The most distinctive residue of this site is a glycine near the very end of the target chain, which has no side chain and so offers a binder little more than its backbone. The target is a MoaD/ThiS family protein from the TACK group, possibly one domain of a longer protein; relatives in this family are small sulfur carriers that typically end in a pair of glycines. The binder is a nanobody.

Target sequence: MVKIIALGFLTKYVGGSVIEVKLDSPKRVRDILDIPPEAQNRVIILVNNSPGTFDSIVDDDDTITIMPVIGGG

Starting nanobody sequence: QVQLQESGGGLVQAGGSLRLSCKASGIILRDYVNTWYRQAPGKERELVALIDTAGYTDTVDSVKGRFTISRDNVQNTVYLEMNNLKPEDTAVYYCNAFDLDVRKMYWGQGTQVTVSS

Modelled complex:
């Protein structure tokens, strides 16, 4: 199972604050998460507590954490 | 050199309170996403709370209503106020600063919190 942890407004896109998904094969984060394009630039993605992206490859036993970016640069 | 120094951990009875501090040098904390993580024996490090560059705060469900993150920009320090502590809160607590631009994390050394029943 890949574990998905979501904070803030992101919980509505993944269906909860902690979700587990079984993967049949390695997948990109973008293929597991259904985040609309207009929100994607406001998402911090971590894979196993390290910086990741929507293109990061994950498999079972990995953890994806998504956190909102509210402040701007 | 960037340094994050946690303090304020210790032994406390269930129902008690602690305030953790994370003082930074070499960076200005408000320019980073600041987070607290914890790691219990035999478990993976887990997210606890965050405060972003705009001052938006959030906590994970397991500590919501009991833990509060805050930042003092004059002292360049992030705090975690922990109330109504439970034995399952026992862990080493780590401060983290995340630079969104270069995607680099800085970690503190950790401070032990032990909650006895």
């Amino acid at each position: 199972m890949v574990k998905i942890i979501a904070l803030g407004f992101l919980t509505k896109y993944v269906g909860g604050s902690v979700i587990e998904v079984k993967l049949d094969s390695p997948k990109r984060v973008r293929d597991i998460l259904d985040i609309p394009p207009e929100a994607q630039n406001r998402v911090i993605i971590l894979v196993n507590n390290s910086p990741g992206t929507f293109d990061s490859i994950v498999d079972d036993d990995d953890t994806i954490t998504i956190m909102p970016v509210i402040g701007g640069g | 050199q960037v340094q994050l120094q946690e303090s304020g951990g210790g032994l406390v009875q269930a129902g008690g309170s602690l305030r953790l501090s994370c003082k930074a040098s070499g960076i200005i904390l408000r320019d980073y996403v600041n987070t607290w993580y914890r790691q219990a024996p035999g478990k993976e490090r887990e997210l606890v709370a965050l405060i972003d560059t705009a001052g938006y705060t959030d906590t994970v469900d397991s500590v919501k209503g009991r833990f509060t993150i805050s930042r003092d920009n004059v002292q360049n320090t992030v705090y975690l106020e922990m109330n109504n502590l439970k034995p399952e809160d026992t862990a080493v607590y780590y401060c983290n600063a995340f630079d969104l631009d270069v995607r680099k994390m800085y970690w503190g050394q950790g401070t032990q919190v032990t909650v006895s029943s």

Numbering runs sequentially along each chain, not by an antibody scheme. The glycine is G71, in the C-terminal loop with I70 and G72. Beside it lies a greasy strand surface formed by L7, I44, L46 and M67, and beyond that a polar loop containing N49, P51 and G52. All structures and all verdicts on binding here are computed, not measured, and whether any of these nanobodies really binds is unknown.

In the starting model, CDR2 covers the glycine end: D52 hydrogen-bonds to the backbone of I70 and G71, Y56 rests on P68 and I70, D58 hydrogen-bonds to the backbone of G8, and L50 joins framework L47 against L7 and M67. CDR3 covers the other side: F98 lies against I44 and P51, L100 against I44 and V69, M105 against L46 and P51, while R103 covers P51 and hydrogen-bonds to the backbone of G52. Framework residues Y37, R45 and D61 reach N49, N49 and S17. This nanobody is the first running best.

The first design carries a single substitution in CDR2, D52W. It is predicted to impair binding, so the running best stays. D52 gives up its hydrogen bonds to the backbone of I70 and G71, and the model does not place W52 reliably enough to read new contacts. A likely reason is that a bulky, mostly nonpolar ring is a poor substitute for a small acid facing backbone polar groups.

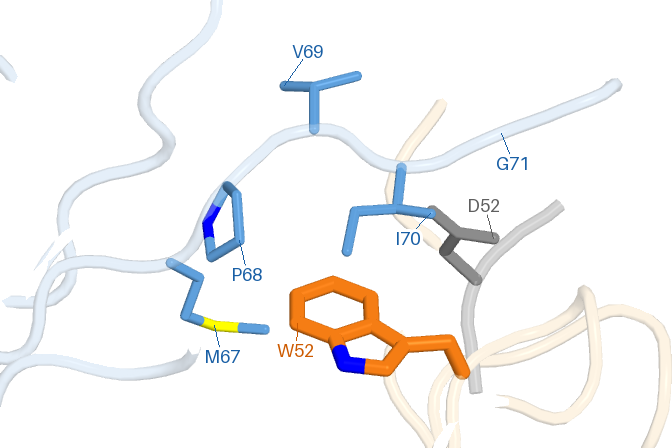
Close-up of D52W, with the old side chain in gray, the new one in orange and target residues M67, P68, V69, I70 and G71 in blue. Here and below, any dashes link polar atoms that lie close in one sampled model; a bond that most other predictions lack is treated as absent in the text.

Next comes T59M, also in CDR2. The substitution is predicted to leave binding about unchanged, and it is not carried forward. T59 only grazes the target's L7, and so does M59. The longer, greasier side chain finds no new partner, which probably explains the flat result.

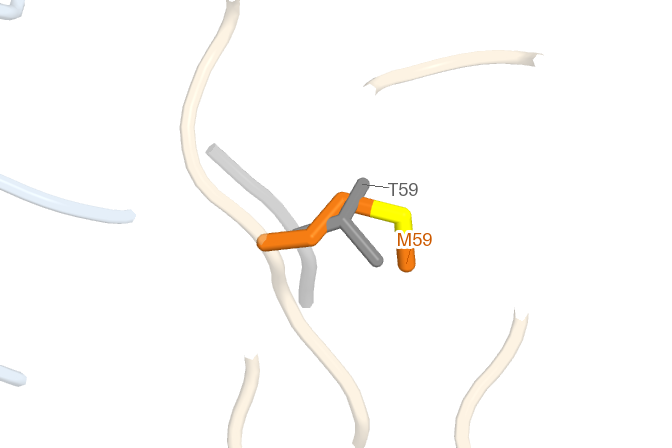
Close-up of T59M, where no target residue is close enough to be drawn.

The third design combines D52Y+D58E in CDR2 with F98W in CDR3. Together they are predicted to destabilize the complex, and the running best is kept. At stake are the hydrogen bonds of D52 to I70 and G71, that of D58 to G8, and the packing of F98 on I44 and P51. None of the three new side chains is positioned with confidence, so the contacts cannot show which substitution does the harm.

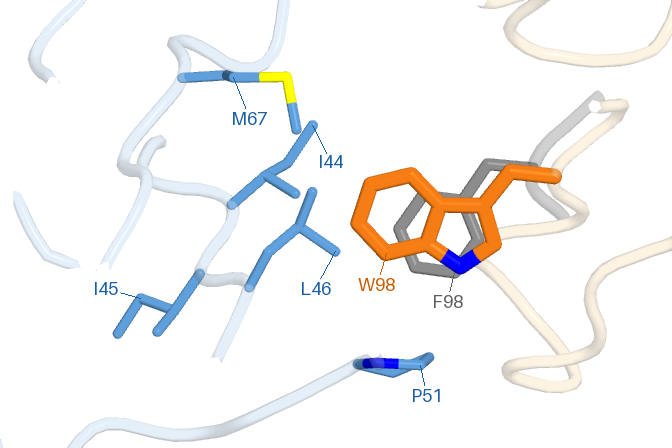
Close-up of F98W, with target residues I44, I45, L46, P51 and M67.

T53S+L100F+M105L follows, one substitution in CDR2 and two in CDR3. Binding is predicted to be impaired, and all three are dropped. T53 merely brushes G71, whereas L100 sits on I44 and V69, and M105 on L46 and P51. Both CDR3 replacements remain hydrophobic, so greasiness alone does not seem to be enough; a mismatch in size or shape is possible, but the uncertain placement of the new residues leaves this open.

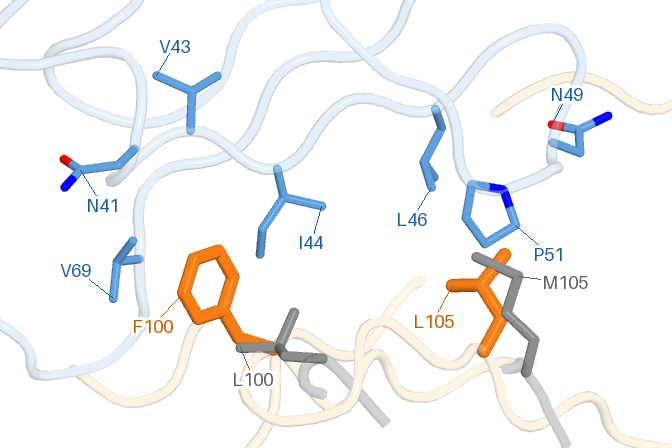
Close-up of L100F and M105L, with target residues N41, V43, I44, L46, N49, P51 and V69.

In V33L+Y56R+R103P, each of CDR1, CDR2 and CDR3 changes once. The design is predicted to destabilize the complex, leaving the running best in place. V33 has only a light touch on I44, but Y56 covers P68 and I70, and R103 holds P51 and the backbone of G52. Proline has no side-chain polar group with which to replace the arginine's hydrogen bond, a plausible part of the loss, although the three effects cannot be separated.

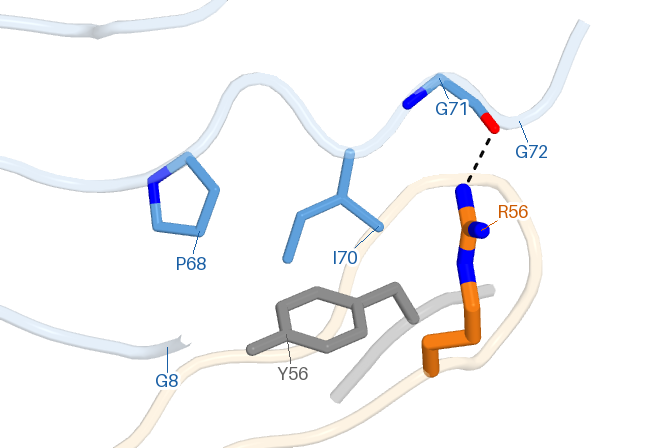
Close-up of Y56R, with target residues G8, P68, I70, G71 and G72.

D52K+Y56T alters two CDR2 neighbors. It is predicted to impair binding severely, and neither substitution is kept. The first reverses the charge of the residue that bonds to the backbone of I70 and G71; the second removes the aromatic ring lying over P68 and I70. Either change could plausibly hurt, but no dependable contacts are modelled for K52 or T56, and the pair is not split.

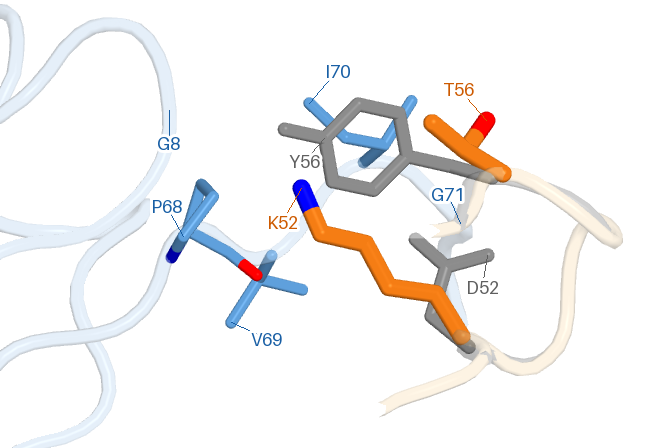
Close-up of D52K and Y56T, with the variant laid onto the earlier design's pose beside target residues G8, P68, V69, I70 and G71.

The next design joins V33P in CDR1 to D52N+T59S in CDR2. No real change in binding is predicted, and the running best stands. N52 loses the hydrogen bonds to I70 and G71 and only skims P68 and I70, while S59 grazes L7 just as T59 does. In partial exchange, P33 settles on I44, T35 reaches M67 and M105 reaches S50; Y56 trades I70 for G8. The new packing may offset the lost polar contacts.

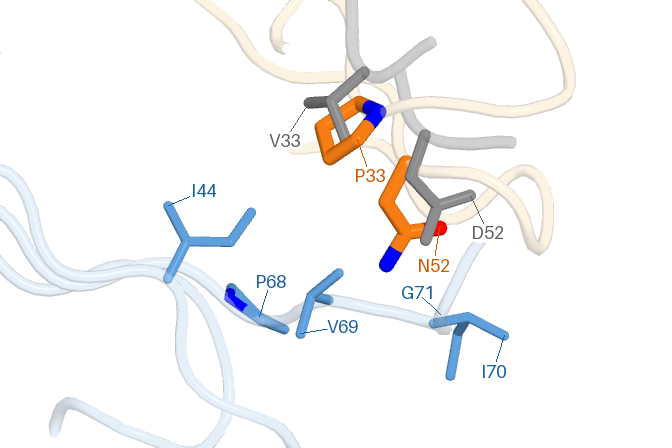
Close-up of D52N and V33P, with target residues I44, P68, V69, I70 and G71.

R103V tests a CDR3 position by itself. The substitution is predicted to destabilize the complex and is not adopted. R103 packs against P51 and hydrogen-bonds to the backbone of G52; V103 has no trustworthy placement. Valine is shorter and cannot make a side-chain hydrogen bond, which probably accounts for the loss.

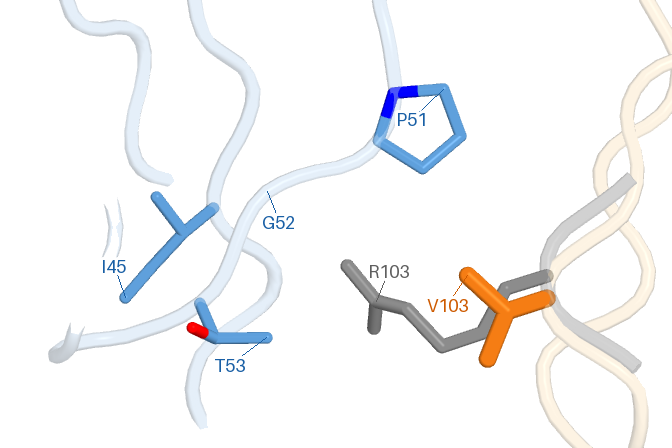
Close-up of R103V, with target residues I45, P51, G52 and T53.

D58L in CDR2 is then paired with R103F in CDR3. A large loss of binding is predicted, and the running best again remains. Both original side chains hydrogen-bond to target backbone, D58 at G8 and R103 at G52, and both replacements are nonpolar. Losing two polar contacts at once is a reasonable explanation, though the model gives no reliable view of L58 or F103.

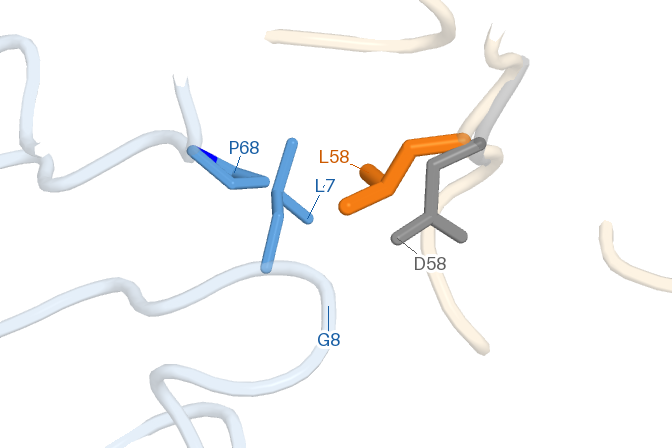
Close-up of D58L, with the variant laid onto the earlier design's pose beside target residues L7, G8 and P68.

A54V+V102T places one substitution in CDR2 and one in CDR3. The pair is predicted to improve binding, and both are carried forward in a new running best. A54 just touches G71, while V54 packs against I70 and G71; D58 also gains contact with L7. The larger hydrophobic side chain at 54 probably helps, but residue 102 has no steady target contact before or after, and its share is untested.

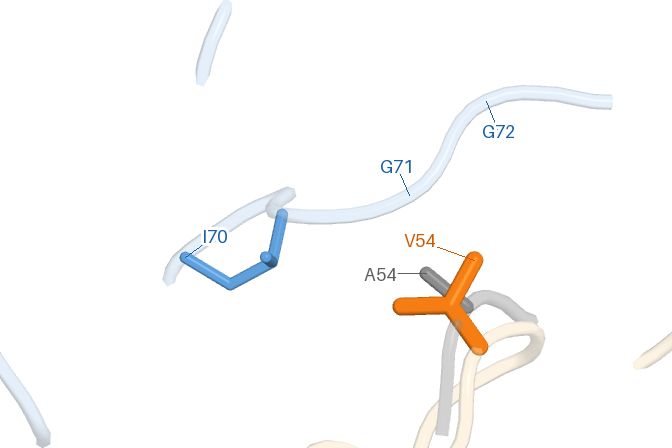
Close-up of A54V, with target residues I70, G71 and G72.

I28T+V33Y in CDR1 and G55D in CDR2 are tried on that background. They are predicted to stabilize the complex strongly, and all three join the running best. V33 only grazes I44; Y33 covers I44 and M67 and hydrogen-bonds to the backbone of P68. A side chain both aromatic and polar seems to suit this spot. Residues 28 and 55 lack steady target contacts in either version, so any contribution from them is unexplained.

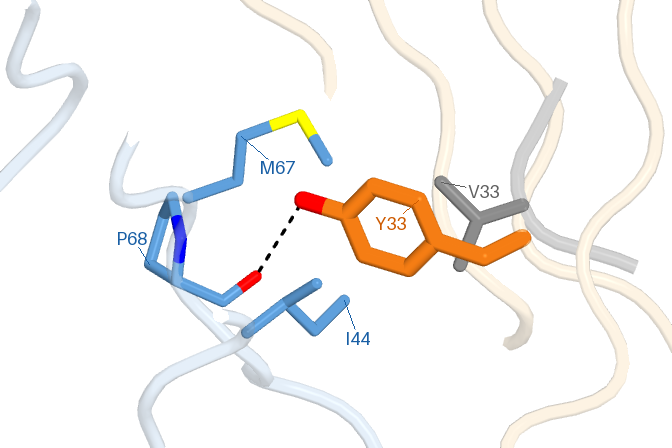
Close-up of V33Y, with target residues I44, M67 and P68.

V54A+R103Y+M105Q changes CDR2 once and CDR3 twice. Binding is predicted to be greatly impaired, so none is retained. A54 keeps G71 but loses I70, Y103 swaps the hydrogen bond to G52 for faint contact with P51 and G52, and Q105 holds P51 but not L46. Y33 gains P68, evidently too little to compensate. The loss of hydrophobic and polar contacts fits the result, without assigning it to one position.

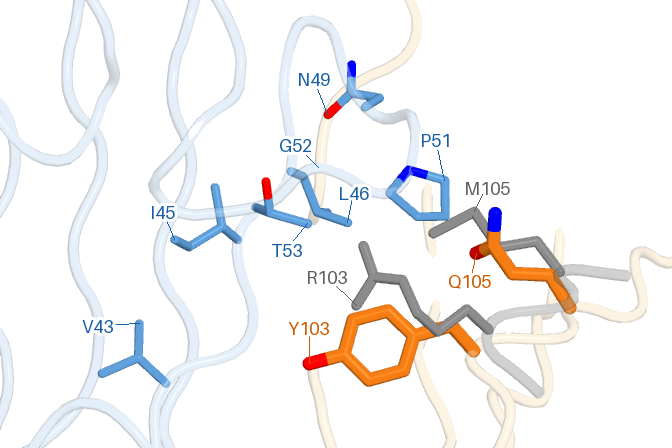
Close-up of M105Q and R103Y, with target residues V43, I45, L46, N49, P51, G52 and T53.

L29F is a lone CDR1 substitution. It is predicted to improve binding, and F29 enters the running best. Neither L29 nor F29 steadily contacts the target. Elsewhere, Y33 adds P68 and T35 adds M67, while M105 gives up L46. The larger aromatic ring may act indirectly, by supporting its neighbors in CDR1, but the contacts do not prove it.

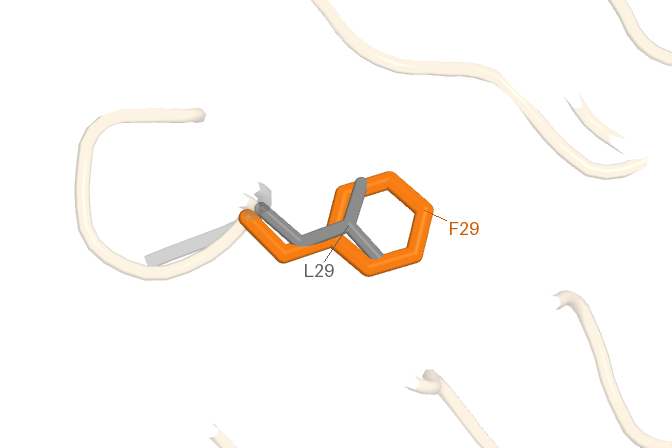
Close-up of L29F, where no target residue is close enough to be drawn.

L50I, in CDR2, exchanges one hydrophobic residue for its isomer. Even so, it is predicted to destabilize the complex strongly, and L50 stays. L50 lies on L7 and M67; I50 keeps L7 but takes P68 in place of M67. T35 also loses M67 and D58 loses L7, while M105 regains L46. Since size and greasiness are nearly the same, the different branching is the likely cause.

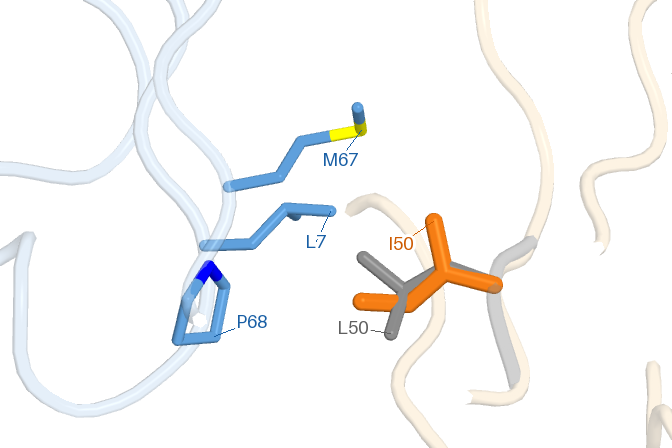
Close-up of L50I, with target residues L7, M67 and P68.

With Y33V+V54A+M105Q, all three CDRs change. A severe loss of binding is predicted, and the running best holds. Y33 contacts I44, M67 and P68 and hydrogen-bonds to the P68 backbone, V54 covers I70 and G71, and M105 rests on P51. Smaller or more polar replacements probably cover this greasy surface less well, but their placement is unreliable and their effects are not separated.

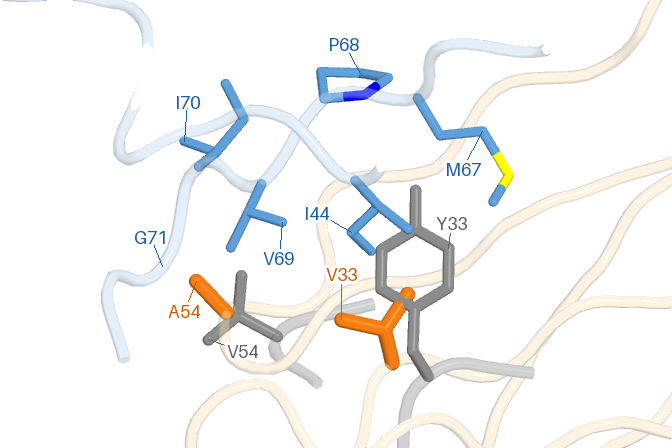
Close-up of Y33V and V54A, with target residues I44, M67, P68, V69, I70 and G71.

D52T+T53I in CDR2 accompany L100V in CDR3. The combination is predicted to impair binding badly and is set aside. T52 loses the hydrogen bonds to I70 and G71, I53 has no steady contact, and the smaller V100 keeps I44 but not V69. Y33 also leaves M67 and P68, and T35 leaves M67. New contacts appear, from Y33 to the I70 backbone, L47 to T65 and D61 to S17, yet they seem not to make up for the losses.

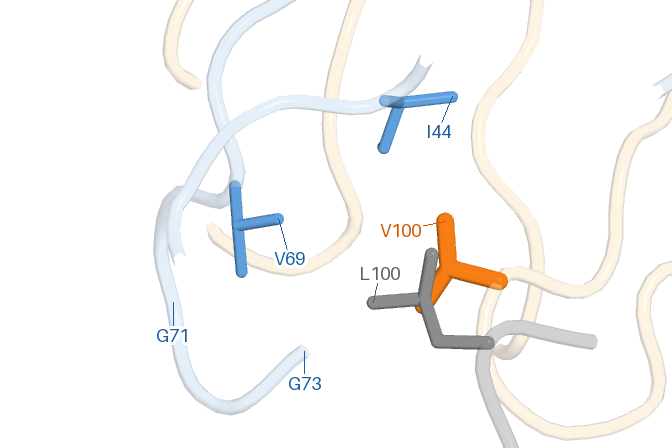
Close-up of L100V, with target residues I44, V69, G71 and G73.

The overall best is therefore the L29F design, which also carries A54V, V102T, I28T, V33Y and G55D. It is predicted to bind far better than the starting nanobody.

Final nanobody sequence: QVQLQESGGGLVQAGGSLRLSCKASGITFRDYYNTWYRQAPGKERELVALIDTVDYTDTVDSVKGRFTISRDNVQNTVYLEMNNLKPEDTAVYYCNAFDLDTRKMYWGQGTQVTVSS

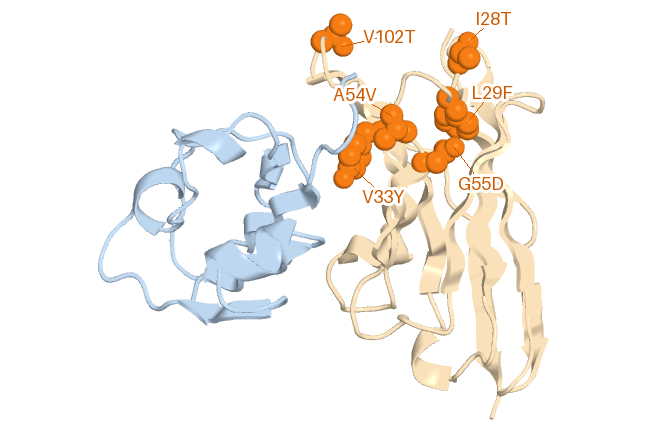
The whole final complex, with the target in pale blue, the binder in pale orange and the side chains that differ from the start as orange spheres.

What this target wants, as far as the predictions go, is a hydrophobic center edged by side chains that hydrogen-bond to its backbone. At the center, they favor leucine at 50, where even isoleucine alone is costly, and tyrosine at 33 over I44, M67 and P68, although that tyrosine is only ever tested alongside other substitutions. Valine at 54 suits I70 and G71, with the same reservation. F98, L100 and M105 are best left alone: every design that changes them fares worse, always in combination.

At the edges, the predictions favor arginine at 103 for the G52 backbone; valine alone is worse, and proline, phenylalanine and tyrosine appear only in losing combinations. Aspartate at 52 suits the backbone of I70 and G71. Tryptophan alone is unfavorable there, while asparagine is tolerated in one combination. Aspartate at 58, facing G8, and tyrosine at 56, over P68 and I70, are also safer kept, though neither is tested alone.

Position 59 appears permissive. Phenylalanine at 29 helps without touching the target, a reminder that residues behind the interface can matter. The main things to avoid are bulky or positively charged replacements for D52, nonpolar ones for R103, and the assumption that one greasy side chain is as good as another.